Student: The target is protein TusB from Enterobacterales: MLHTLRHSPFQCDFSALLRMLGPDDDLLMLEDGVIAALSATESLRALQASGAALFALGDDLVARGLSRYIPVEIRLVDYNGFVALAVKNPQQMVW

The starting binder is a nanobody, numbered sequentially along its chain: QVQLVESGGGLVQPGGSLRLSCAASGITGNVYQVGWYRQAPGKQRELVARSFSSALRNYADSVKGRFTISRDNDKSTVYLQMNSLKPEDTAVYYCNIDSVDKETITLLDSWGQGTQVTVSS

The predicted pose of the binder on its target:
Amino acid sequence: MLHTLRHSPFQCDFSALLRMLGPDDDLLMLEDGVIAALSATESLRALQASGAALFALGDDLVARGLSRYIPVEIRLVDYNGFVALAVKNPQQMVW
Amino acid sequence: QVQLVESGGGLVQPGGSLRLSCAASGITGNVYQVGWYRQAPGKQRELVARSFSSALRNYADSVKGRFTISRDNDKSTVYLQMNSLKPEDTAVYYCNIDSVDKETITLLDSWGQGTQVTVSS
């Protein structure tokens, strides 16, 4: 399943997202959701523990001035990469 | 299918410079990220540099200010300029290109076979 996180972990039901994420899922962080990808945060550690593949939309990081705070372990994609994730996953959940 | 060939490695003295090149072929769609990784004997492969855009580049702390990643406008060649080289930079260096295949709309994670860099007096 593709999960798209569009809201800051402080502005959505992040614990519900964490309960639903598993090793067969892809998570794409975009818009304000890219805040969850920042280095040395509890939200990032929790996401990494889920076993899901973690992606962030690179353009949204650039737009927010967050480029230097992203761990190298987070895969960056552009909008074409977002389309590829959507094609790969027949079901999507928005957060 | 995507094929990546690295070149420009070799033996160099400490303080010297090398420029690595990565020639890509078989890319049919958008290249959204390029990178260089390295692996020293007995160690895990580590990220050296990656580029998503001109405004988003990441470097390992050990190479910041010494190494520069770049690519040409058609995105078929990726470079790593390595200045002020140190013995601890000795490793096999691997090119990485992430793209979306135009026909299948699939994420492709492509890697070269590596080029040896040795920094020794």

Where does it sit?

Tutor: Across the target's strand residues R75, L76 and V77, with helices and loops on either side. The binder's CDR1 lies near target D78 and N80, CDR2 spans from G58 to D78, and CDR3 reaches F55 and the helix bearing A84. All structures and binding effects here are inferred by computation, not observed. Each variant is compared with the parent, the best design up to that point.

Student: What does I105T in CDR3 do?

Tutor: It ranks about level with the parent, so I105 stays. Both side chains rest against target V83, A84 and V87, which suggests that a smaller, more polar branched residue can cover this hydrophobic patch too.

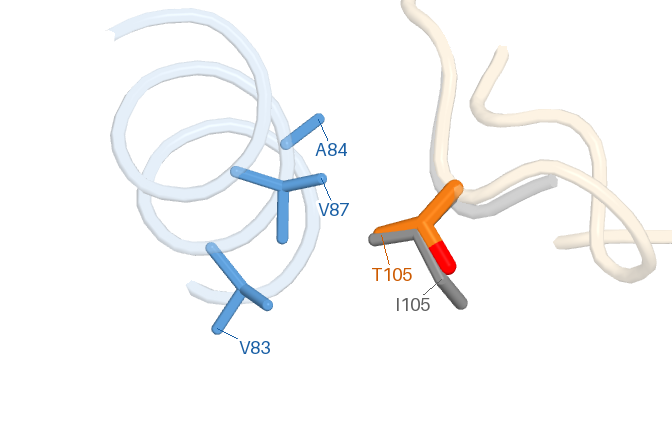
I105T beside target V83, A84 and V87, with the old side chain gray, the new one orange and target residues blue. Dashes in these pictures mark polar contacts in a single prediction; only those that persist from model to model count as bonds in the text.

Student: And Y32N in CDR1 with A55E in CDR2?

Tutor: This variant ranks better and becomes the parent. Y32 lies against target L76, V77 and D78; the smaller N32 keeps V77 and hydrogen-bonds to the D78 backbone. E55 retains alanine's contact with target V62 and adds a hydrogen bond from its own backbone to S67. Binder Q33 also gains a bond to the L76 backbone, and binder L56 reaches L61. A closer polar fit may explain the gain, but neither replacement can be credited alone.

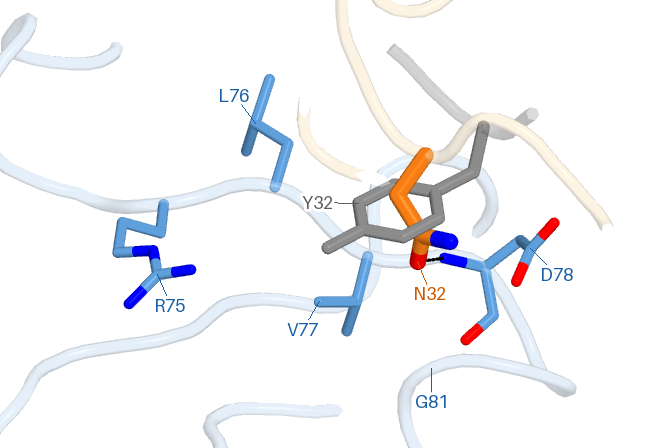
Y32N with target R75, L76, V77, D78 and G81.

Student: What about D98L in CDR3?

Tutor: It is superior by the score and is carried forward. D98 forms a salt bridge with target R75, whereas leucine only grazes R75, L76 and V77. However, binder D109 takes over the salt bridge, N96 hydrogen-bonds to R75, and N32 gains another bond to target D78. The benefit plausibly comes from this rearrangement around the leucine.

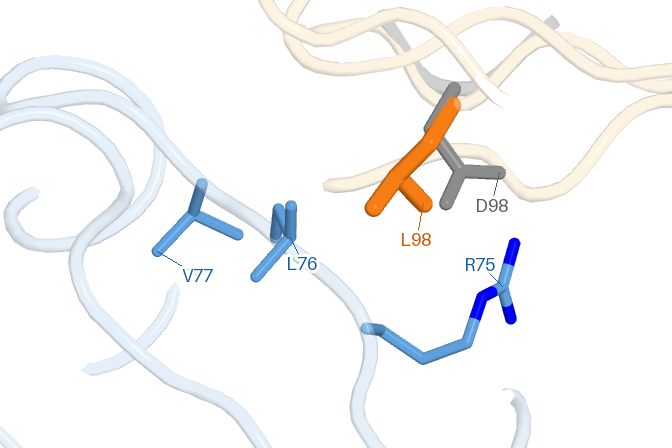
D98L near target R75, L76 and V77.

Student: What happens with Q33E in CDR1?

Tutor: The variant ranks better, so E33 joins the parent. Glutamate keeps glutamine's hydrogen bond to the target's L76 backbone and adds a salt bridge with R75. Since the two side chains are nearly the same shape, the negative charge is the likely advantage.

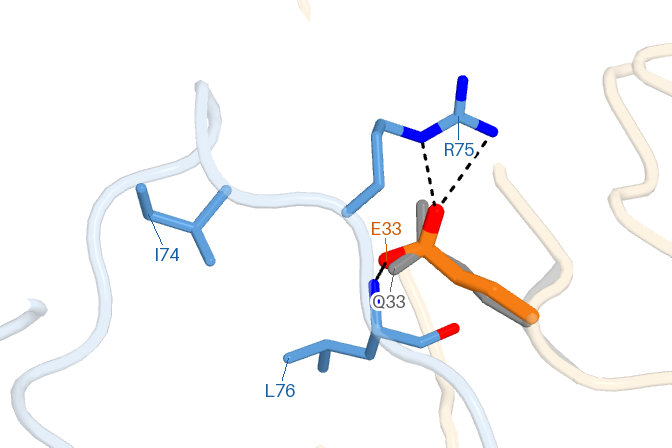
Q33E beside target I74, R75 and L76.

Student: And E33Y at that position?

Tutor: It ranks worse, and E33 stays. Tyrosine leans on target R75 and L76 but makes neither the salt bridge nor the backbone bond. Binder N96 also loses its bond to R75, and R50 its bonds to I70 and P71. Aromatic contact seems a poor trade for that polar network.

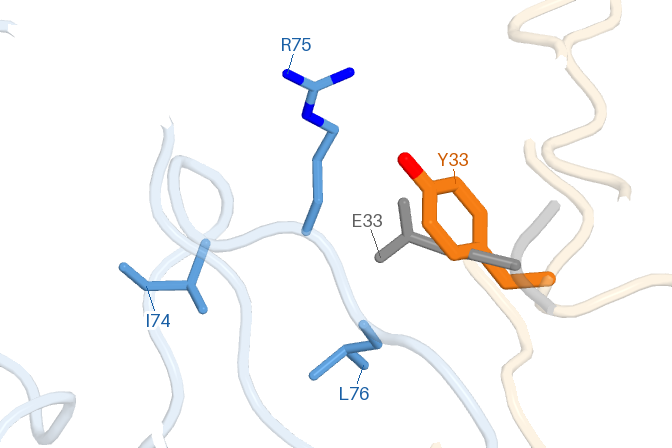
E33Y beside target I74, R75 and L76.

Student: How does R50I in CDR2 fare?

Tutor: By the score, it is inferior. R50 hydrogen-bonds to the backbone of target I70, P71 and I74 and rests on L76. Isoleucine is shorter, has no side-chain donor and only brushes L76. A new bond from binder N32 to the target's G81 backbone apparently cannot compensate.

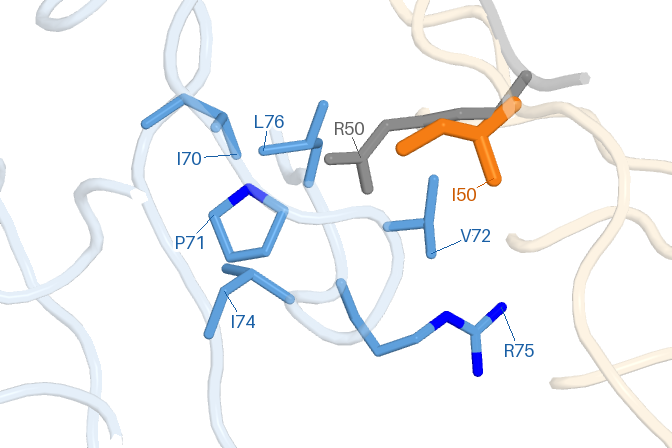
R50I with target I70, P71, V72, I74, R75 and L76.

Student: What about N30S in CDR1?

Tutor: The ranking is essentially unchanged, and the parent keeps N30. Serine preserves the contact and hydrogen bond with target N80 and adds a bond to D78. Either small polar residue seems to serve, and the extra bond brings no clear gain.

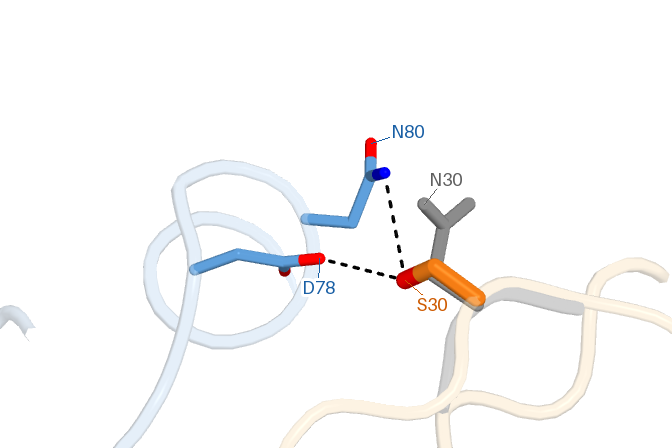
N30S beside target D78 and N80.

Student: And R57I in CDR2?

Tutor: It ties, more or less, so R57 remains. The arginine scarcely reaches target S67 and isoleucine makes no lasting contact, so there is probably little to lose here.

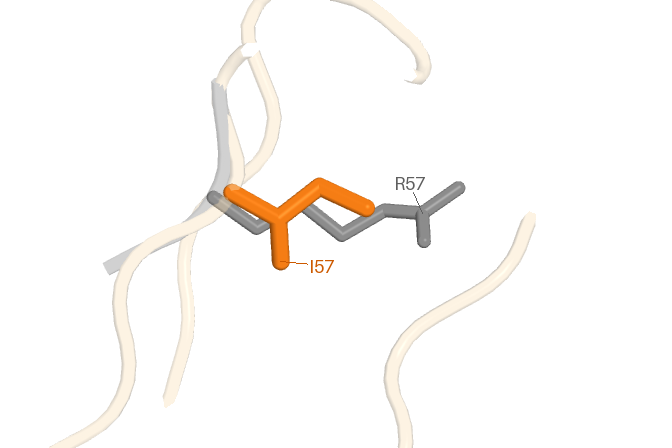
R57I, with no target residue close enough to draw.

Student: What does L107V in CDR3 do?

Tutor: This one ranks worse. Leucine touches both target F55 and L85, while the shorter valine reaches only L85. This hydrophobic spot appears to need length as well as a nonpolar side chain.

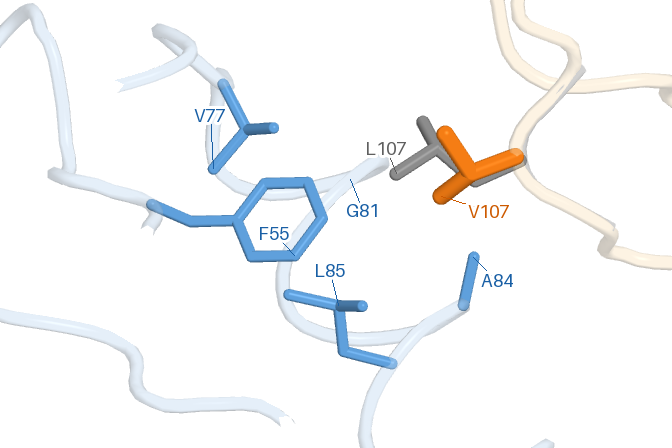
L107V among target F55, V77, G81, A84 and L85.

Student: What about N32Y together with E33Q?

Tutor: The pair ranks far worse. No reliable binding pose emerges, so its contacts cannot be read. It gives up the parent's N32 bonds to target D78 and the E33 salt bridge with R75, which may contribute. Yet the starting design has both Y32 and Q33, so their effect may depend on the surrounding residues.

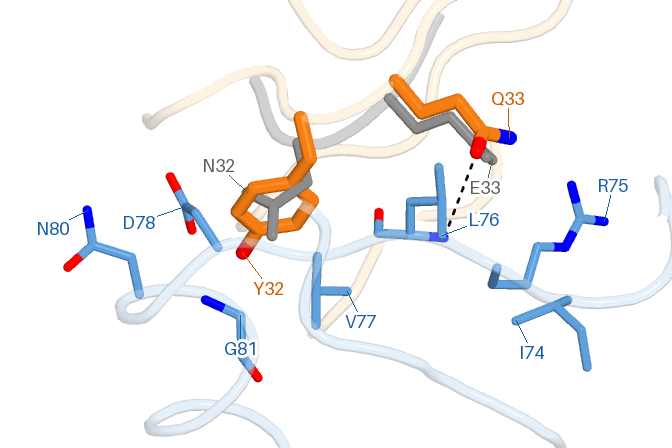
N32Y and E33Q with target I74, R75, L76, V77, D78, N80 and G81.

Student: And V100T in CDR3?

Tutor: The score hardly moves, and V100 is retained. Valine touches target N80 and A84; threonine, similar in shape but polar, keeps only N80. That A84 contact seems to matter little.

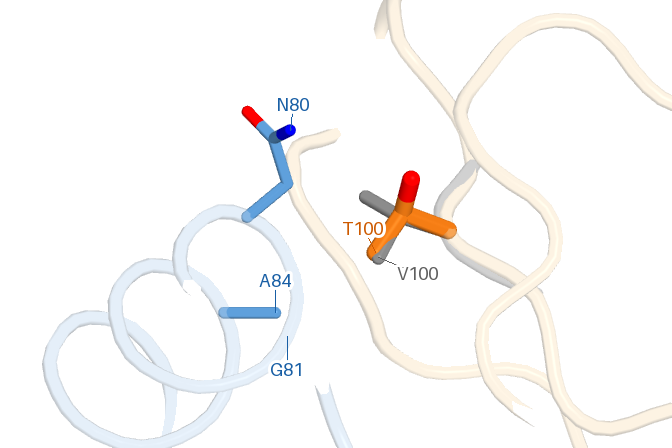
V100T near target N80, G81 and A84.

Student: How about E33F with L56N in CDR2?

Tutor: That variant is far inferior by the score. F33 touches target L76 but loses glutamate's salt bridge and backbone bond. L56 nestles among target G58, L61, V62, S67 and L76, whereas asparagine keeps only V62 and a hydrogen bond to S67. Contacts shift elsewhere too, with binder R50 losing the I74 backbone and gaining that of S67. Both the lost charge and the lost hydrophobic filling could be responsible.

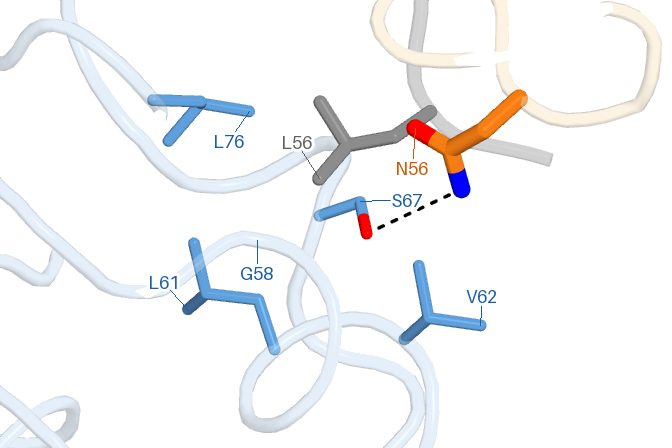
L56N among target G58, L61, V62, S67 and L76.

Student: What happens with R50P and I105F?

Tutor: Together they rank far worse. Proline has none of R50's bonds and no stable hold on the target, and the bulky F105 only skims target V83, A84 and V87. Binder R57 picks up the I70 and P71 backbone, but F52 slips off target G58 and D59, and N32 loses a bond to D78. Losing arginine is a likely cause, though phenylalanine may add to it.

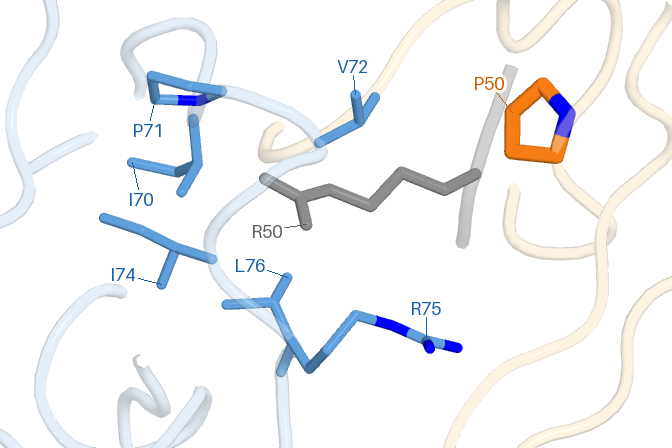
R50P with target I70, P71, V72, I74, R75 and L76.

Student: And E33V with F52Y in CDR2?

Tutor: This ranks far worse than the parent. Y52 keeps phenylalanine's contacts with target G58, D59, L76, V77 and D78, and adds hydrogen bonds to D59. V33 merely touches L76, without the salt bridge or backbone bond, and binder N30, E55 and N96 lose hydrogen bonds too. The other results at position 33 make valine the likelier cause, but tyrosine's own effect is unresolved.

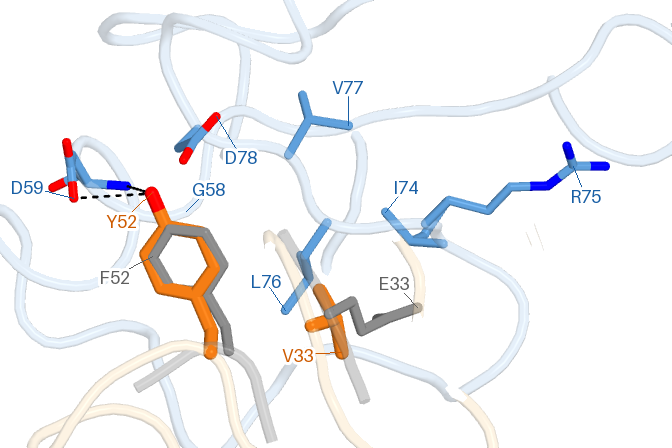
F52Y and E33V with target G58, D59, I74, R75, L76, V77 and D78.

Student: What about R50F with T106L in CDR3?

Tutor: The result is inferior by the score. F50 lies against target I70, V72 and L76 but cannot make arginine's backbone bonds, and binder N58 switches its bond from the S67 backbone to that of I70. Position 106 only grazes target A84 with either residue. That points, without proof, to position 50, where nonpolar contact seems not to substitute for hydrogen bonding.

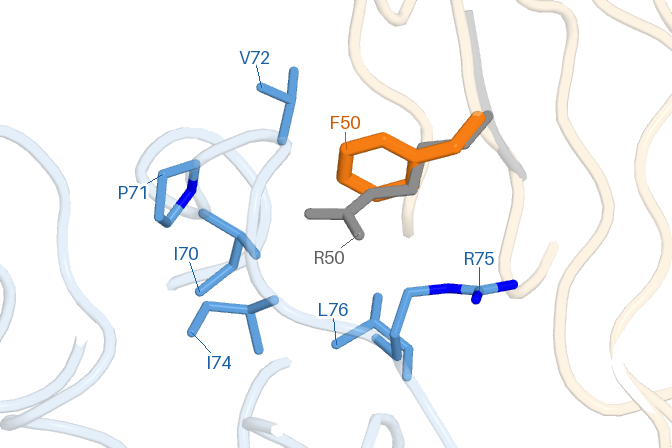
R50F with target I70, P71, V72, I74, R75 and L76.

Student: How do F52P and L56A fare?

Tutor: They rank far worse. P52 retains only target L76 from the ring's broad footprint, and A56 just brushes V62 and S67. Binder E33 and E55 also lose hydrogen bonds, while Y37 newly meets target V72. Shrinking both residues probably hollows out the CDR2 interface, and proline may also strain the backbone.

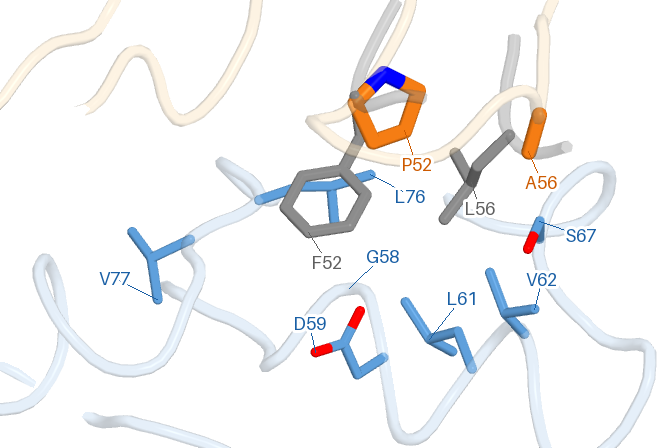
F52P and L56A with target G58, D59, L61, V62, S67, L76 and V77.

Student: And N30M with F52M?

Tutor: The variant ranks worse. M30 still touches target N80 but loses the hydrogen bond. M52 covers most of phenylalanine's patch but misses target D59, and binder L56 loses S67. Flexible methionine may fit less well than a flat ring, although the blame cannot be divided between the replacements.

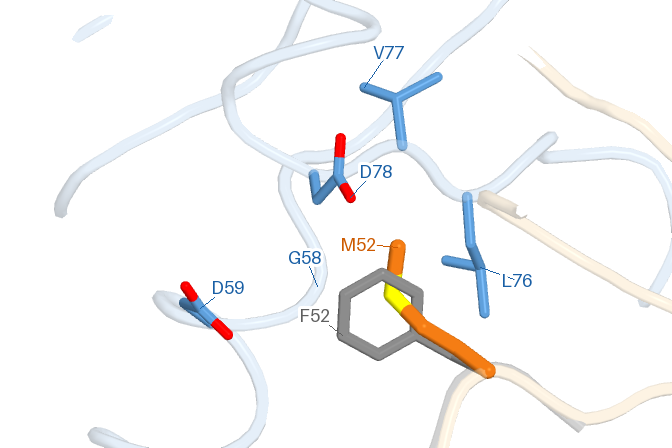
F52M with target G58, D59, L76, V77 and D78.

Student: What does R50N with L98K do?

Tutor: It is far inferior by the score, and the prediction settles on no trustworthy pose. Asparagine may be too short for the target backbone that R50 reaches, and lysine would put a positive charge where L98 now rests against target R75. Both explanations are conjecture.

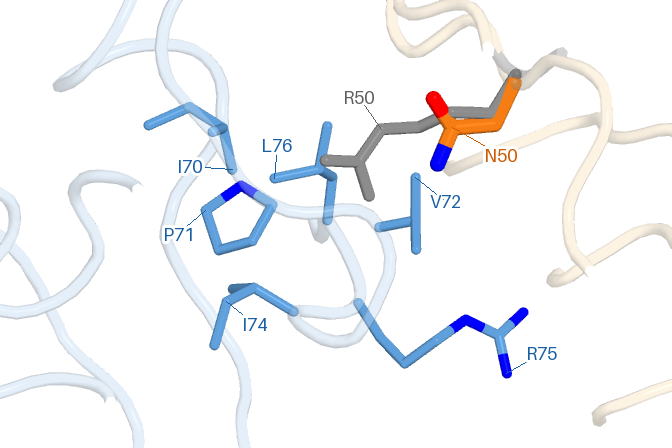
R50N, with the variant laid onto the earlier design's pose, near target I70, P71, V72, I74, R75 and L76.

Student: Which design is best overall?

Tutor: The one carrying Y32N, Q33E, A55E and D98L. It ranks far better than the start, and its predicted interface is confident.

Its sequence is: QVQLVESGGGLVQPGGSLRLSCAASGITGNVNEVGWYRQAPGKQRELVARSFSSELRNYADSVKGRFTISRDNDKSTVYLQMNSLKPEDTAVYYCNILSVDKETITLLDSWGQGTQVTVSS

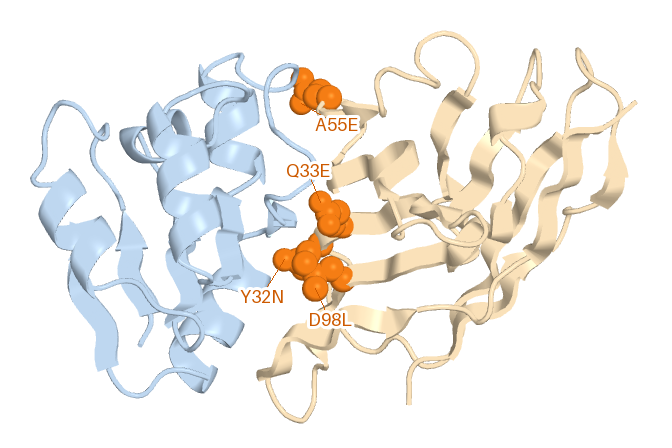
The final complex, with the target pale blue, the binder pale orange and side chains that differ from the start as orange spheres.

Student: So what does this target want from a binder?

Tutor: The predictions favor polar partners along its strand and the adjoining loops. On the binder, that means glutamate at 33 for target R75 and the L76 backbone, supported by N96 and D109, with leucine preferred to aspartate at 98. It also means arginine at 50 for the backbone of I70, P71 and I74, and probably asparagine at 32 for D78.

Around these, they favor substantial hydrophobic side chains: L107 for target F55 and L85 and, judging from paired replacements, F52 and L56 for the surface around G58, V62 and L76. Binder positions 30, 57, 100 and 105 tolerate the single replacements tried, without gain. The predictions argue against removing the charge at 33, replacing R50, shortening L107, shrinking 52 and 56 together and, more tentatively, placing a positive charge beside target R75.